# Side-chain changes in a nanobody against a deaminase domain protein

The target was a CMP/dCMP-type deaminase domain-containing protein from leotiomyceta.

Target sequence: MVQPNGPSKQGASEPSGLTPLTPAQLDQGASRCLALQASAQDLHLKRPFVAILLAPDNETQLMSSLSLSHVRHAECELARNAADNYSWDYLAGCTMVSTWEPCAMCAGTIYWAHIGRLVYIASEKTLQQLTGQGNSENLTLDLPCRQIFDAGQSKVEVIGPLTEGWEEKVAEDSRRYWSKHG

Starting nanobody, numbered sequentially along the chain: EVQLVESGGRLVRTGGSLRLSCAASGFTSSPDLMGWFRQAPGKEREVVAAILPLNGNAWHADFVKGRFTISRDNAKNTVYLQMNSLKPEDTAVYYCAAFVIVLERPGKAEKYWGQGTQVTVSS

Predicted complex (target, then binder):
């Protein structure tokens, strides 16, 4: 690391390791992510993909992101912005929550950002079912994010897809977009 | 009390420029998402641009791409819309909107709207 680009009060004074998520913290993160996705849909913005970054306390939202284009995915953009603003040690204690399972490109970016944990609400398989095979707006790449993380020398803790109706809520909200576009 | 106050709308000539401001007050924390909408007489309200205030990521509707730019000022809790190369079809009331995530209601956000500011583009 040639030059740190973290916040002025960054990871040197904050916890650097992961703290276990409580069920309430997991629900809160998922709820924030779903609400942001629904809000973006109400604005008639682009694809319904969102991500948020949680501080090591598992509760404070540091950043959020939406998909900007077919190559500027919510997870990638968030991971890049996080790496520009926080130290590696600080990010190792942080959690990204995404509404959808990250693609291989996004998984690689999360890995290199040193974000310690990924929570995703809905699986790539569920997304493929919604968009249909061969949908030109979403030609999915079948390489699960866990395979990318497992190939790395550092660990990324992965939780997902979520149960207790969360995956279904995200899929149902996204159906509004995909029913109109494909 | 939560308020969004738009300002800066006025009469300008075709090809001109204008900057709209949306000042947010009364929020306990920054809104999670903000945007600009417009409504011309006899037409439905349509999104013009949106921004995530926390990181500055912004989106623009295709019909304004290259001409309008949304931005934010974190210190002033203000979102701007820079409007260049204005056309008569840009004539509308421009509204600011904000979305705040409600933790008590999973997957829900509160919507807030400003009163609007009139933009008129003459030939």
């Amino acid at each position: 690391m040639v030059q740190p680009n973290g916040p002025s009060k960054q990871g040197a004074s904050e916890p650097s390791g992961l703290t276990p998520l409580t069920p309430a913290q997991l629900d809160q993160g998922a709820s924030r992510c779903l609400a942001l996705q629904a809000s973006a849909q109400d604005l008639h913005l682009k694809r319904p993909f969102v991500a948020i970054l949680l501080a090591p306390d598992n509760e404070t939202q540091l950043m959020s992101s939406l998909s900007l284009s077919h190559v500027r995915h919510a997870e990638c953009e968030l991971a890049r912005n996080a790496a520009d603003n926080y130290s590696w040690d600080y990010l190792a204690g942080c959690t990204m929550v995404s509404t959808w399972e990250p693609c291989a490109m996004c998984a690689g970016t999360i890995y290199w950002a040193h974000i310690g944990r990924l929570v995703y609400i809905a699986s790539e398989k569920t997304l493929q079912q919604l968009t249909g095979q061969g949908n030109s707006e979403n030609l999915t790449l079948d390489l699960p994010c866990r395979q990318i993380f497992d190939a790395g020398q550092s660990k990324v803790e992965v939780i997902g897809p979520l149960t207790e109706g969360w995956e279904e809520k995200v899929a149902e909200d996204s159906r509004r977009y995909w029913s109109k576009h494909g | 009390e939560v308020q969004l106050v738009e300002s800066g709308g006025r009469l300008v000539r075709t090809g001109g420029s204008l900057r709209l401001s949306c000042a947010a007050s009364g929020f306990t924390s920054s809104p999670d998402l903000m945007g600009w909408f417009r409504q011309a007489p006899g037409k439905e309200r349509e999104v013009v641009a949106a921004i995530l205030p926390l990181n500055g990521n912004a989106w623009h509707a295709d019909f304004v791409k290259g001409r309008f730019t949304i931005s934010r000022d974190n210190a002033k809790n203000t979102v701007y819309l820079q409007m260049n190369s204005l056309k008569p079809e840009d004539t509308a009331v421009y509204y600011c909107a904000a979305f705040v995530i409600v933790l008590e209601r999973p997957g829900k956000a509160e919507k807030y709207w400003g009163q609007g500011t009139q933009v008129t583009v003459s030939s």

All structures and binding effects described here were computed, and none was measured.

## 1. I101L

The first variant changed I101 in the binder's CDR3, which rested against target helix residues R32 and A35. I101L was classified as affinity-reducing in the prediction, so the starting design remained the parent sequence, the best so far and the basis for the next change.

The variant could not be placed reliably on the target. Leucine matches isoleucine in size but branches farther from the backbone, which suggests that shape mattered here.

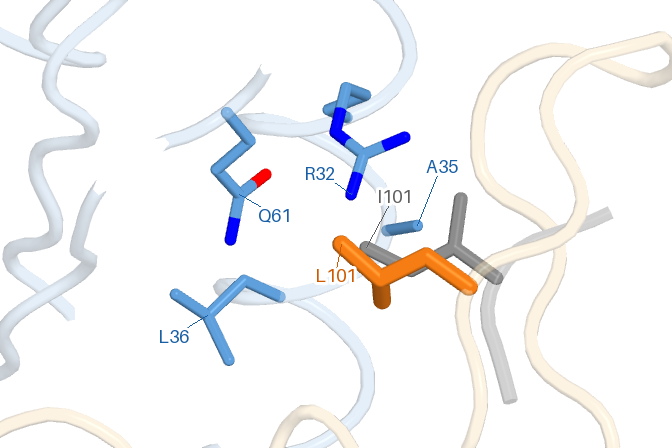
Close-up of I101L, with the old side chain gray, the new one orange, and target residues R32, A35, L36 and Q61 blue. Each close-up shows one of several predicted models, with close polar atoms joined by dashes; the text follows the consensus of the predictions, so the two can differ.

## 2. L52F

L52, in the binder's CDR2, lay against target strand residues S65 and L66. With L52F in place, predicted binding stayed level, and the change was set aside.

The ring kept both contacts and reached target L36 and S64, while binder N55 met target M63. There was apparently room for a larger hydrophobic group, but touching more residues brought no evident benefit.

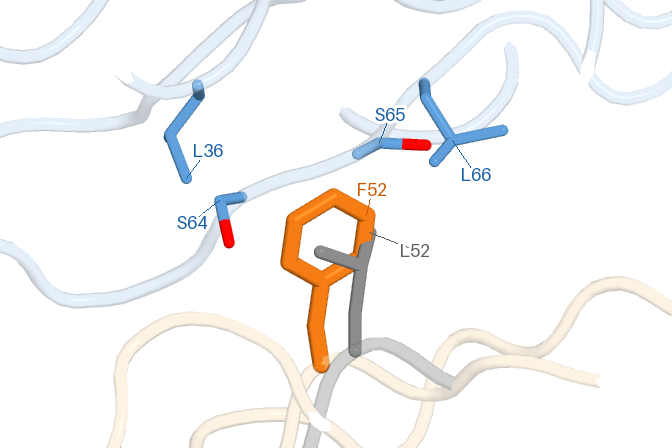
L52F beside target L36, S64, S65 and L66.

## 3. F99M

Binder F99, in CDR3, covered S39, D42 and L43 on a target helix. The predicted consequence of F99M was preserved binding, and the parent sequence stood.

Methionine retained target S39 and L43 but lost D42. A flexible nonpolar chain seemed an adequate substitute for the plain aromatic ring.

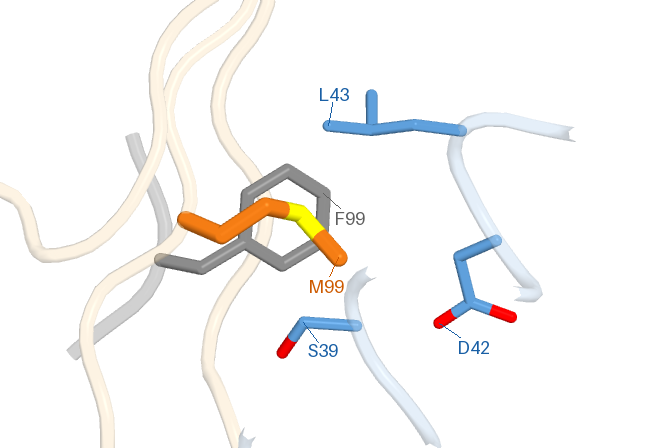
F99M with target S39, D42 and L43.

## 4. F99L

Leucine next replaced the same binder phenylalanine over target S39, D42 and L43. Per the model, binding after F99L moved neither up nor down relative to the parent sequence, which was retained.

Leucine touched only target S39. Binder L33 also lost target S39, and binder V47 lost target L43. The interface apparently tolerated somewhat thinner packing here.

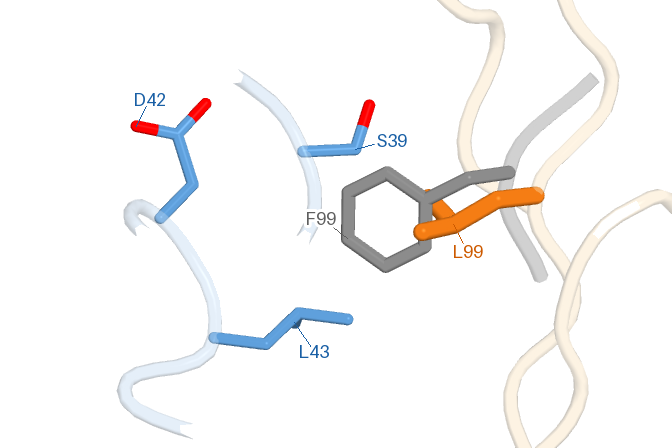
F99L with target S39, D42 and L43.

## 5. P106L

P106 in the binder's CDR3 sat against target W166. The computed affinity of P106L showed no departure from the parent sequence, so proline stayed.

Leucine leaned on target K169 instead. One contact may simply have compensated for the other, since lysine's long carbon chain also offers nonpolar surface.

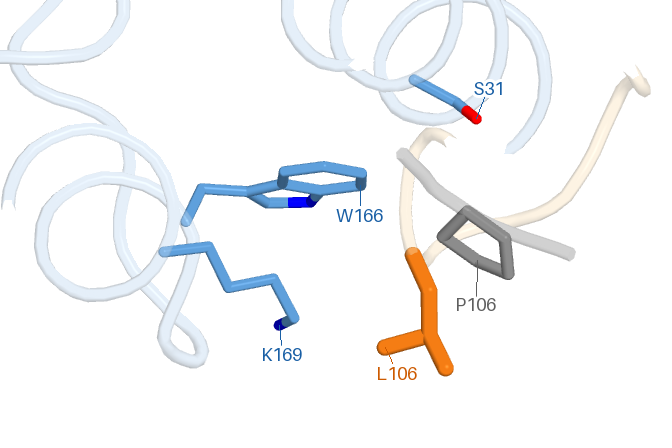
P106L near target S31, W166 and K169.

## 6. W59L

Binder W59, in CDR2, contacted target L45, L66 and L68 and hydrogen-bonded to the backbone of target S67. Predicted binding with W59L held, and the change was not adopted.

Leucine gave up the hydrogen bond, kept the contacts with those leucines and added target K46. Hydrophobic contact was probably the more important job at this position.

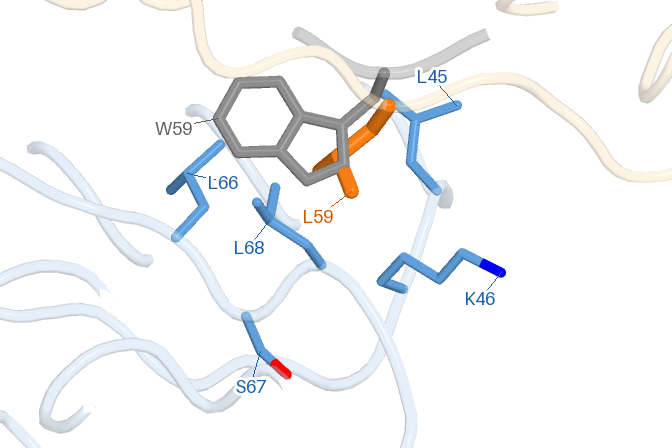
W59L among target L45, K46, L66, S67 and L68.

## 7. K111R

K111 in the binder's CDR3 lay against target D42 and formed a salt bridge with it. The prediction classed K111R as affinity-neutral, and lysine was kept.

Arginine preserved the salt bridge without the accompanying packing. Positive charge seemed to count for more than the shape that carried it.

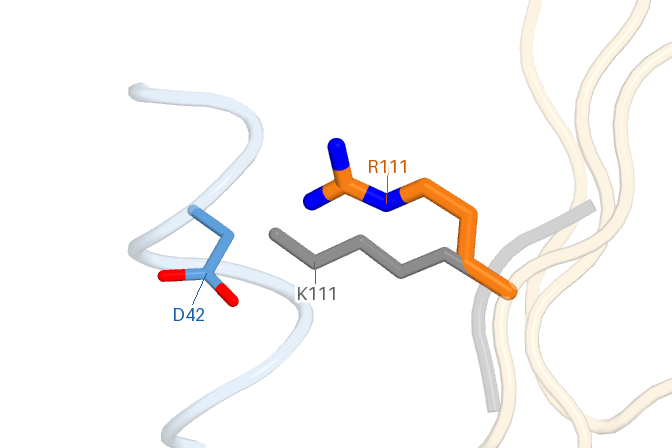
K111R next to target D42.

## 8. L52R

This variant put arginine where binder L52 met target S65 and L66. With L52R in place, predicted binding fell, and the parent sequence kept leucine.

No dependable bound arrangement emerged. Because bulky phenylalanine had been tolerated, charge was a likelier problem than size: shielding a charged group from water is costly without a partner.

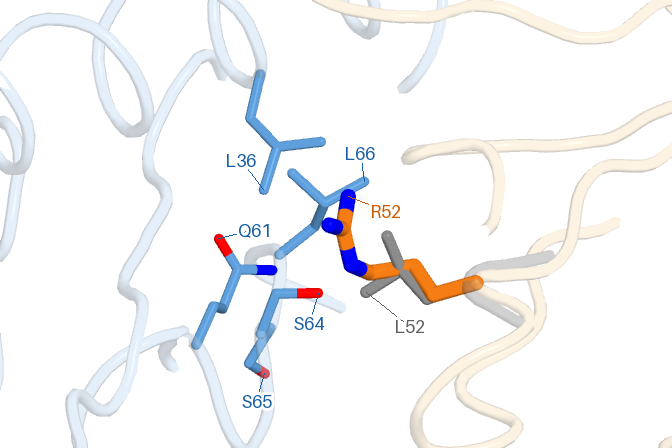
L52R laid onto the earlier design's pose, with target L36, Q61, S64, S65 and L66.

## 9. A109V

Binder A109, in CDR3, only grazed target S39. The modelled consequence of A109V was weakened binding, and the variant was dropped.

Its position on the target was too uncertain for contacts to explain the result. Valine's extra bulk may have crowded the interface or disturbed the loop.

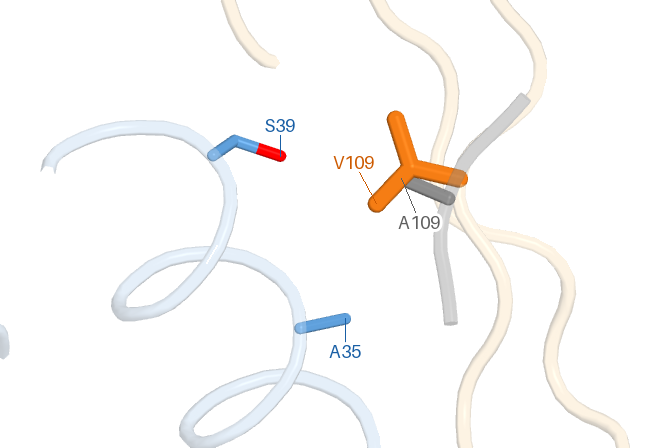
A109V near target A35 and S39.

## 10. I101T

Threonine replaced binder I101, which contacted target R32 and A35. Per the model, binding after I101T moved upward, and this variant became the parent sequence.

T101 kept both contacts. Elsewhere, binder L54 gained target Q61 and M63, binder N55 gained target M63, and binder V47 lost target L43. Like isoleucine and unlike leucine, threonine branches at the beta carbon, but it is smaller and more polar. That combination may have suited the charged target R32 and let CDR2 settle closer.

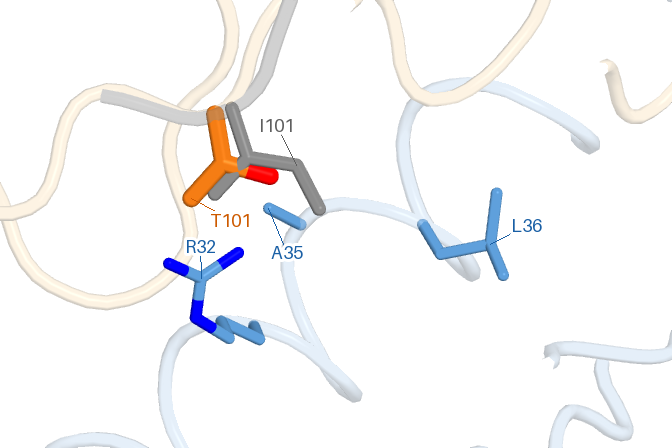
I101T with target R32, A35 and L36.

## 11. A109V in the I101T background

In the new parent sequence, binder A109 lightly brushed target A35 and S39. The computed affinity of A109V showed a steep decline from that parent, and alanine stayed.

Again, no trustworthy placement was found. A loss in both backgrounds suggested that this position needed a small residue, even though it made little direct contact.

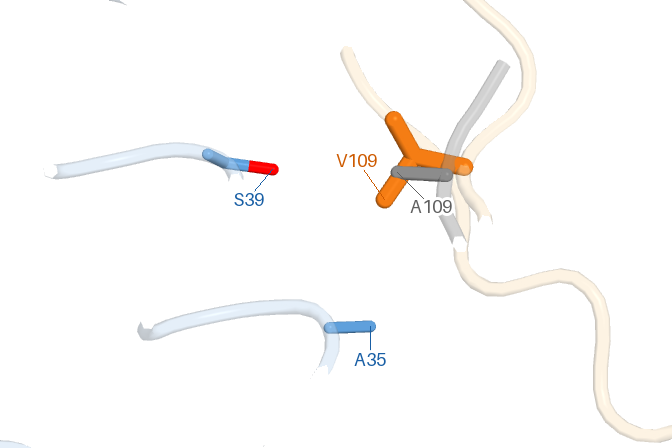
A109V beside target A35 and S39.

## 12. F99Y

Binder F99 now rested on target S39 and L43, and tyrosine added a hydroxyl to its ring. Predicted binding with F99Y improved, making F99Y/I101T the parent sequence.

Y99 kept those contacts, reached target D42 and hydrogen-bonded to it. That bond was the likely source of the gain, since phenylalanine, methionine and leucine all lack a side-chain donor and had performed alike.

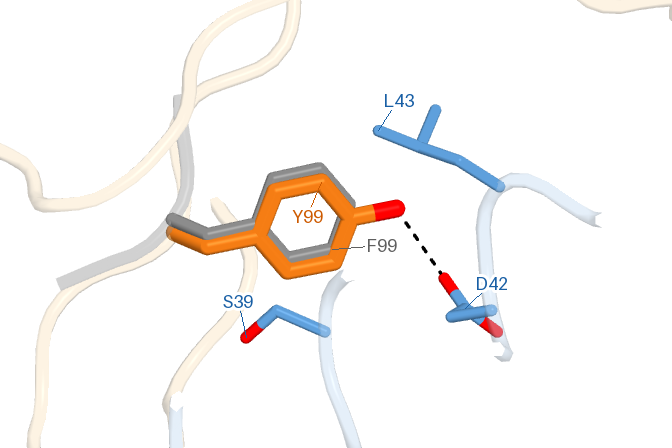
F99Y with target S39, D42 and L43.

## 13. D32E

D32, in the binder's CDR1, made only glancing contact with target R32, L36 and Q61. D32E was classified as affinity-reducing in the prediction and was discarded.

The longer side chain hydrogen-bonded to target Q61, but binder L54 and N55 both lost target M63. Accommodating glutamate may have displaced CDR2, costing more than the new bond returned.

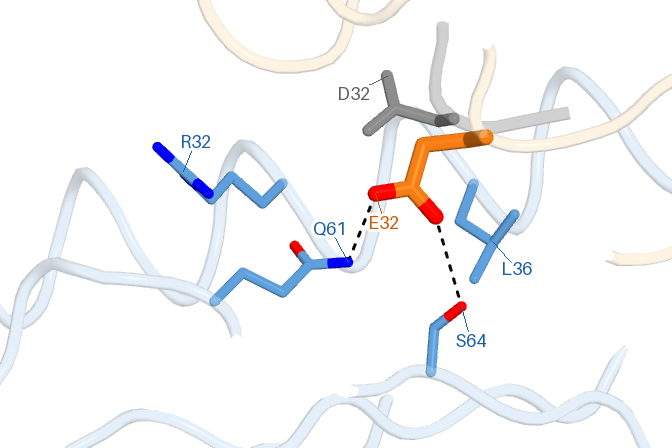
D32E among target R32, L36, Q61 and S64.

## 14. N55D

Binder N55, in CDR2, touched target M63 and hydrogen-bonded to the backbone of target S64. With N55D in place, modelled binding stayed level, so asparagine remained.

Aspartate kept both interactions and added packing and further hydrogen bonding with target S64. The cost of removing water from a charged group may have cancelled these additions.

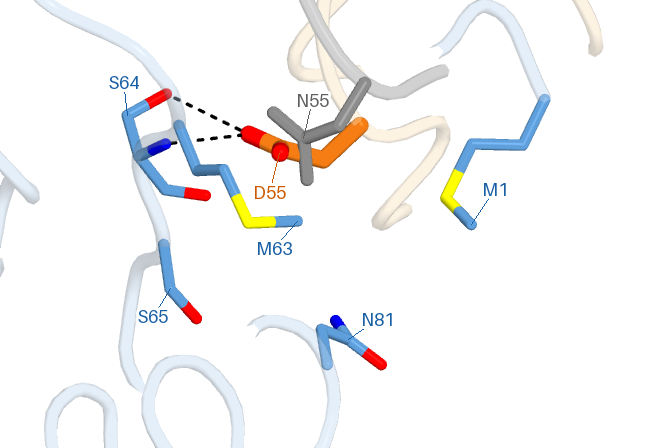
N55D with nearby target residues, including M63, S64 and S65.

## 15. K108P

K108 in the binder's CDR3 scarcely reached target A35. The predicted consequence of K108P was greatly weakened binding, and the parent sequence was unchanged.

Proline made no consistent target contact. Binder N57 gained target L68, but binder L54 lost target Q61, L62 and M63. Proline restricts the backbone and removes its amide hydrogen, so it may have reshaped CDR3 and shifted the whole binder.

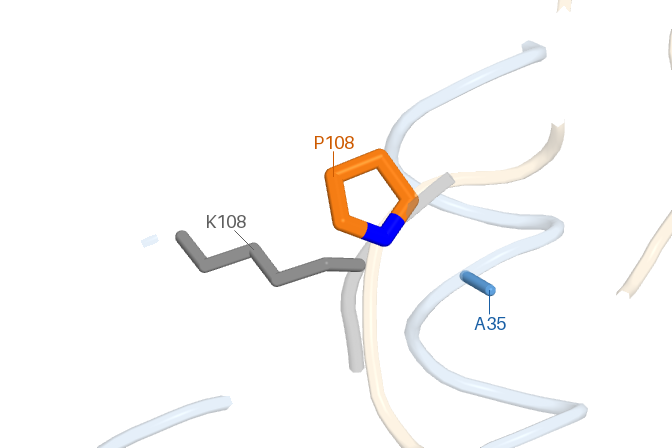
K108P near target A35.

## 16. N57M

Binder N57, in CDR2, had only marginal contact with target S64 and N81. Per the model, binding after N57M moved upward relative to the parent sequence, and the change was carried forward.

Methionine settled against target S65 and L68. Its flexible, nonpolar chain probably made use of hydrophobic surface that asparagine had left uncovered in the parent.

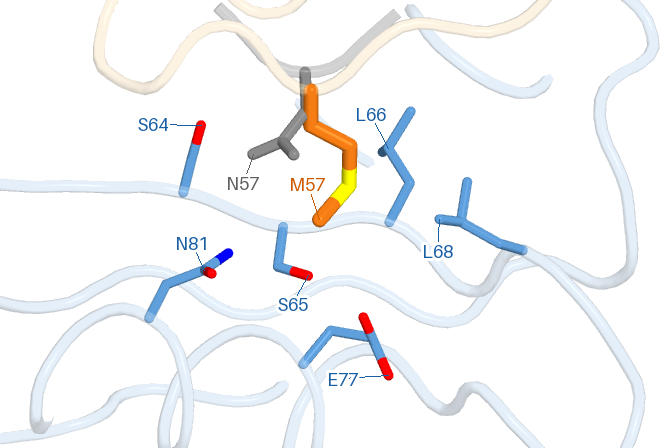
N57M among target S64, S65, L66, L68, E77 and N81.

## 17. G107Y

G107 in the binder's CDR3 hydrogen-bonded through its backbone to target S31. The computed affinity of G107Y showed a decline from the parent sequence, and glycine was kept.

Tyrosine lost the bond and merely skimmed target S31, although binder W59 gained target L68 and binder A109 gained target A35. Glycine's small size and backbone freedom probably allowed the close approach that the bond required.

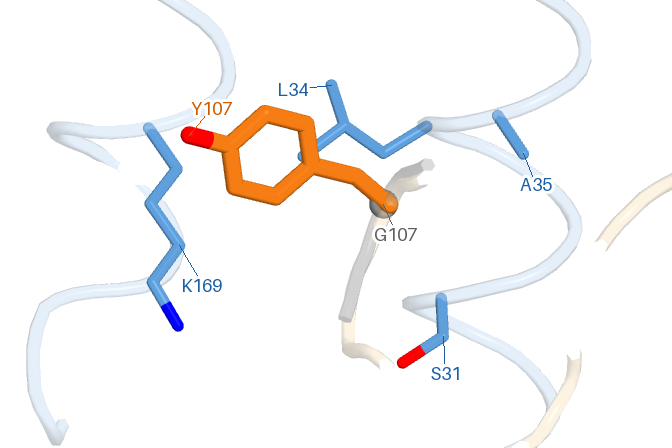
G107Y with target S31, L34, A35 and K169.

## The resulting design

The best design overall was N57M/F99Y/I101T. It was predicted to bind far better than the start, with moderate confidence in its modelled interface.

Final sequence: EVQLVESGGRLVRTGGSLRLSCAASGFTSSPDLMGWFRQAPGKEREVVAAILPLNGMAWHADFVKGRFTISRDNAKNTVYLQMNSLKPEDTAVYYCAAYVTVLERPGKAEKYWGQGTQVTVSS

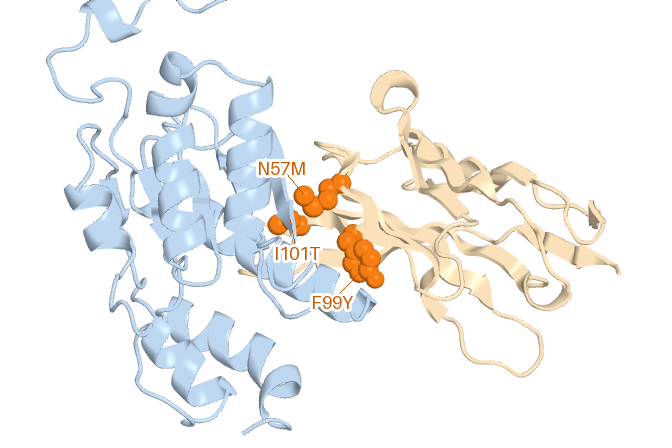
The whole final complex, with the target pale blue, the binder pale orange and the N57M/F99Y/I101T side chains as orange spheres.

## What this target wants from a binder

Along the target's helical face, the predictions favored nonpolar cover with well-placed polar groups. Binder L33, F37, V47 and Y99 surrounded target L43. Target D42 was best served by tyrosine's hydrogen bond from binder position 99, alongside lysine or arginine at 111. Small, beta-branched threonine was preferred at binder position 101, against target R32 and A35.

Along the target's strand and adjoining loops, the predictions favored mostly hydrophobic CDR2 side chains: leucine or phenylalanine at 52, methionine at 57, and tryptophan or leucine at 59. Binder L54 covered target Q61 and M63, while asparagine or aspartate at binder position 55 hydrogen-bonded to the backbone of target S64.

In the binder, the predictions argued against arginine at 52, leucine at 101 and the longer glutamate at 32. They also favored leaving the CDR3 stretch from 107 to 109 intact, avoiding added bulk at 107 or 109 and proline at 108. Extra contacts alone did not reliably raise predicted affinity, especially when packing elsewhere was lost.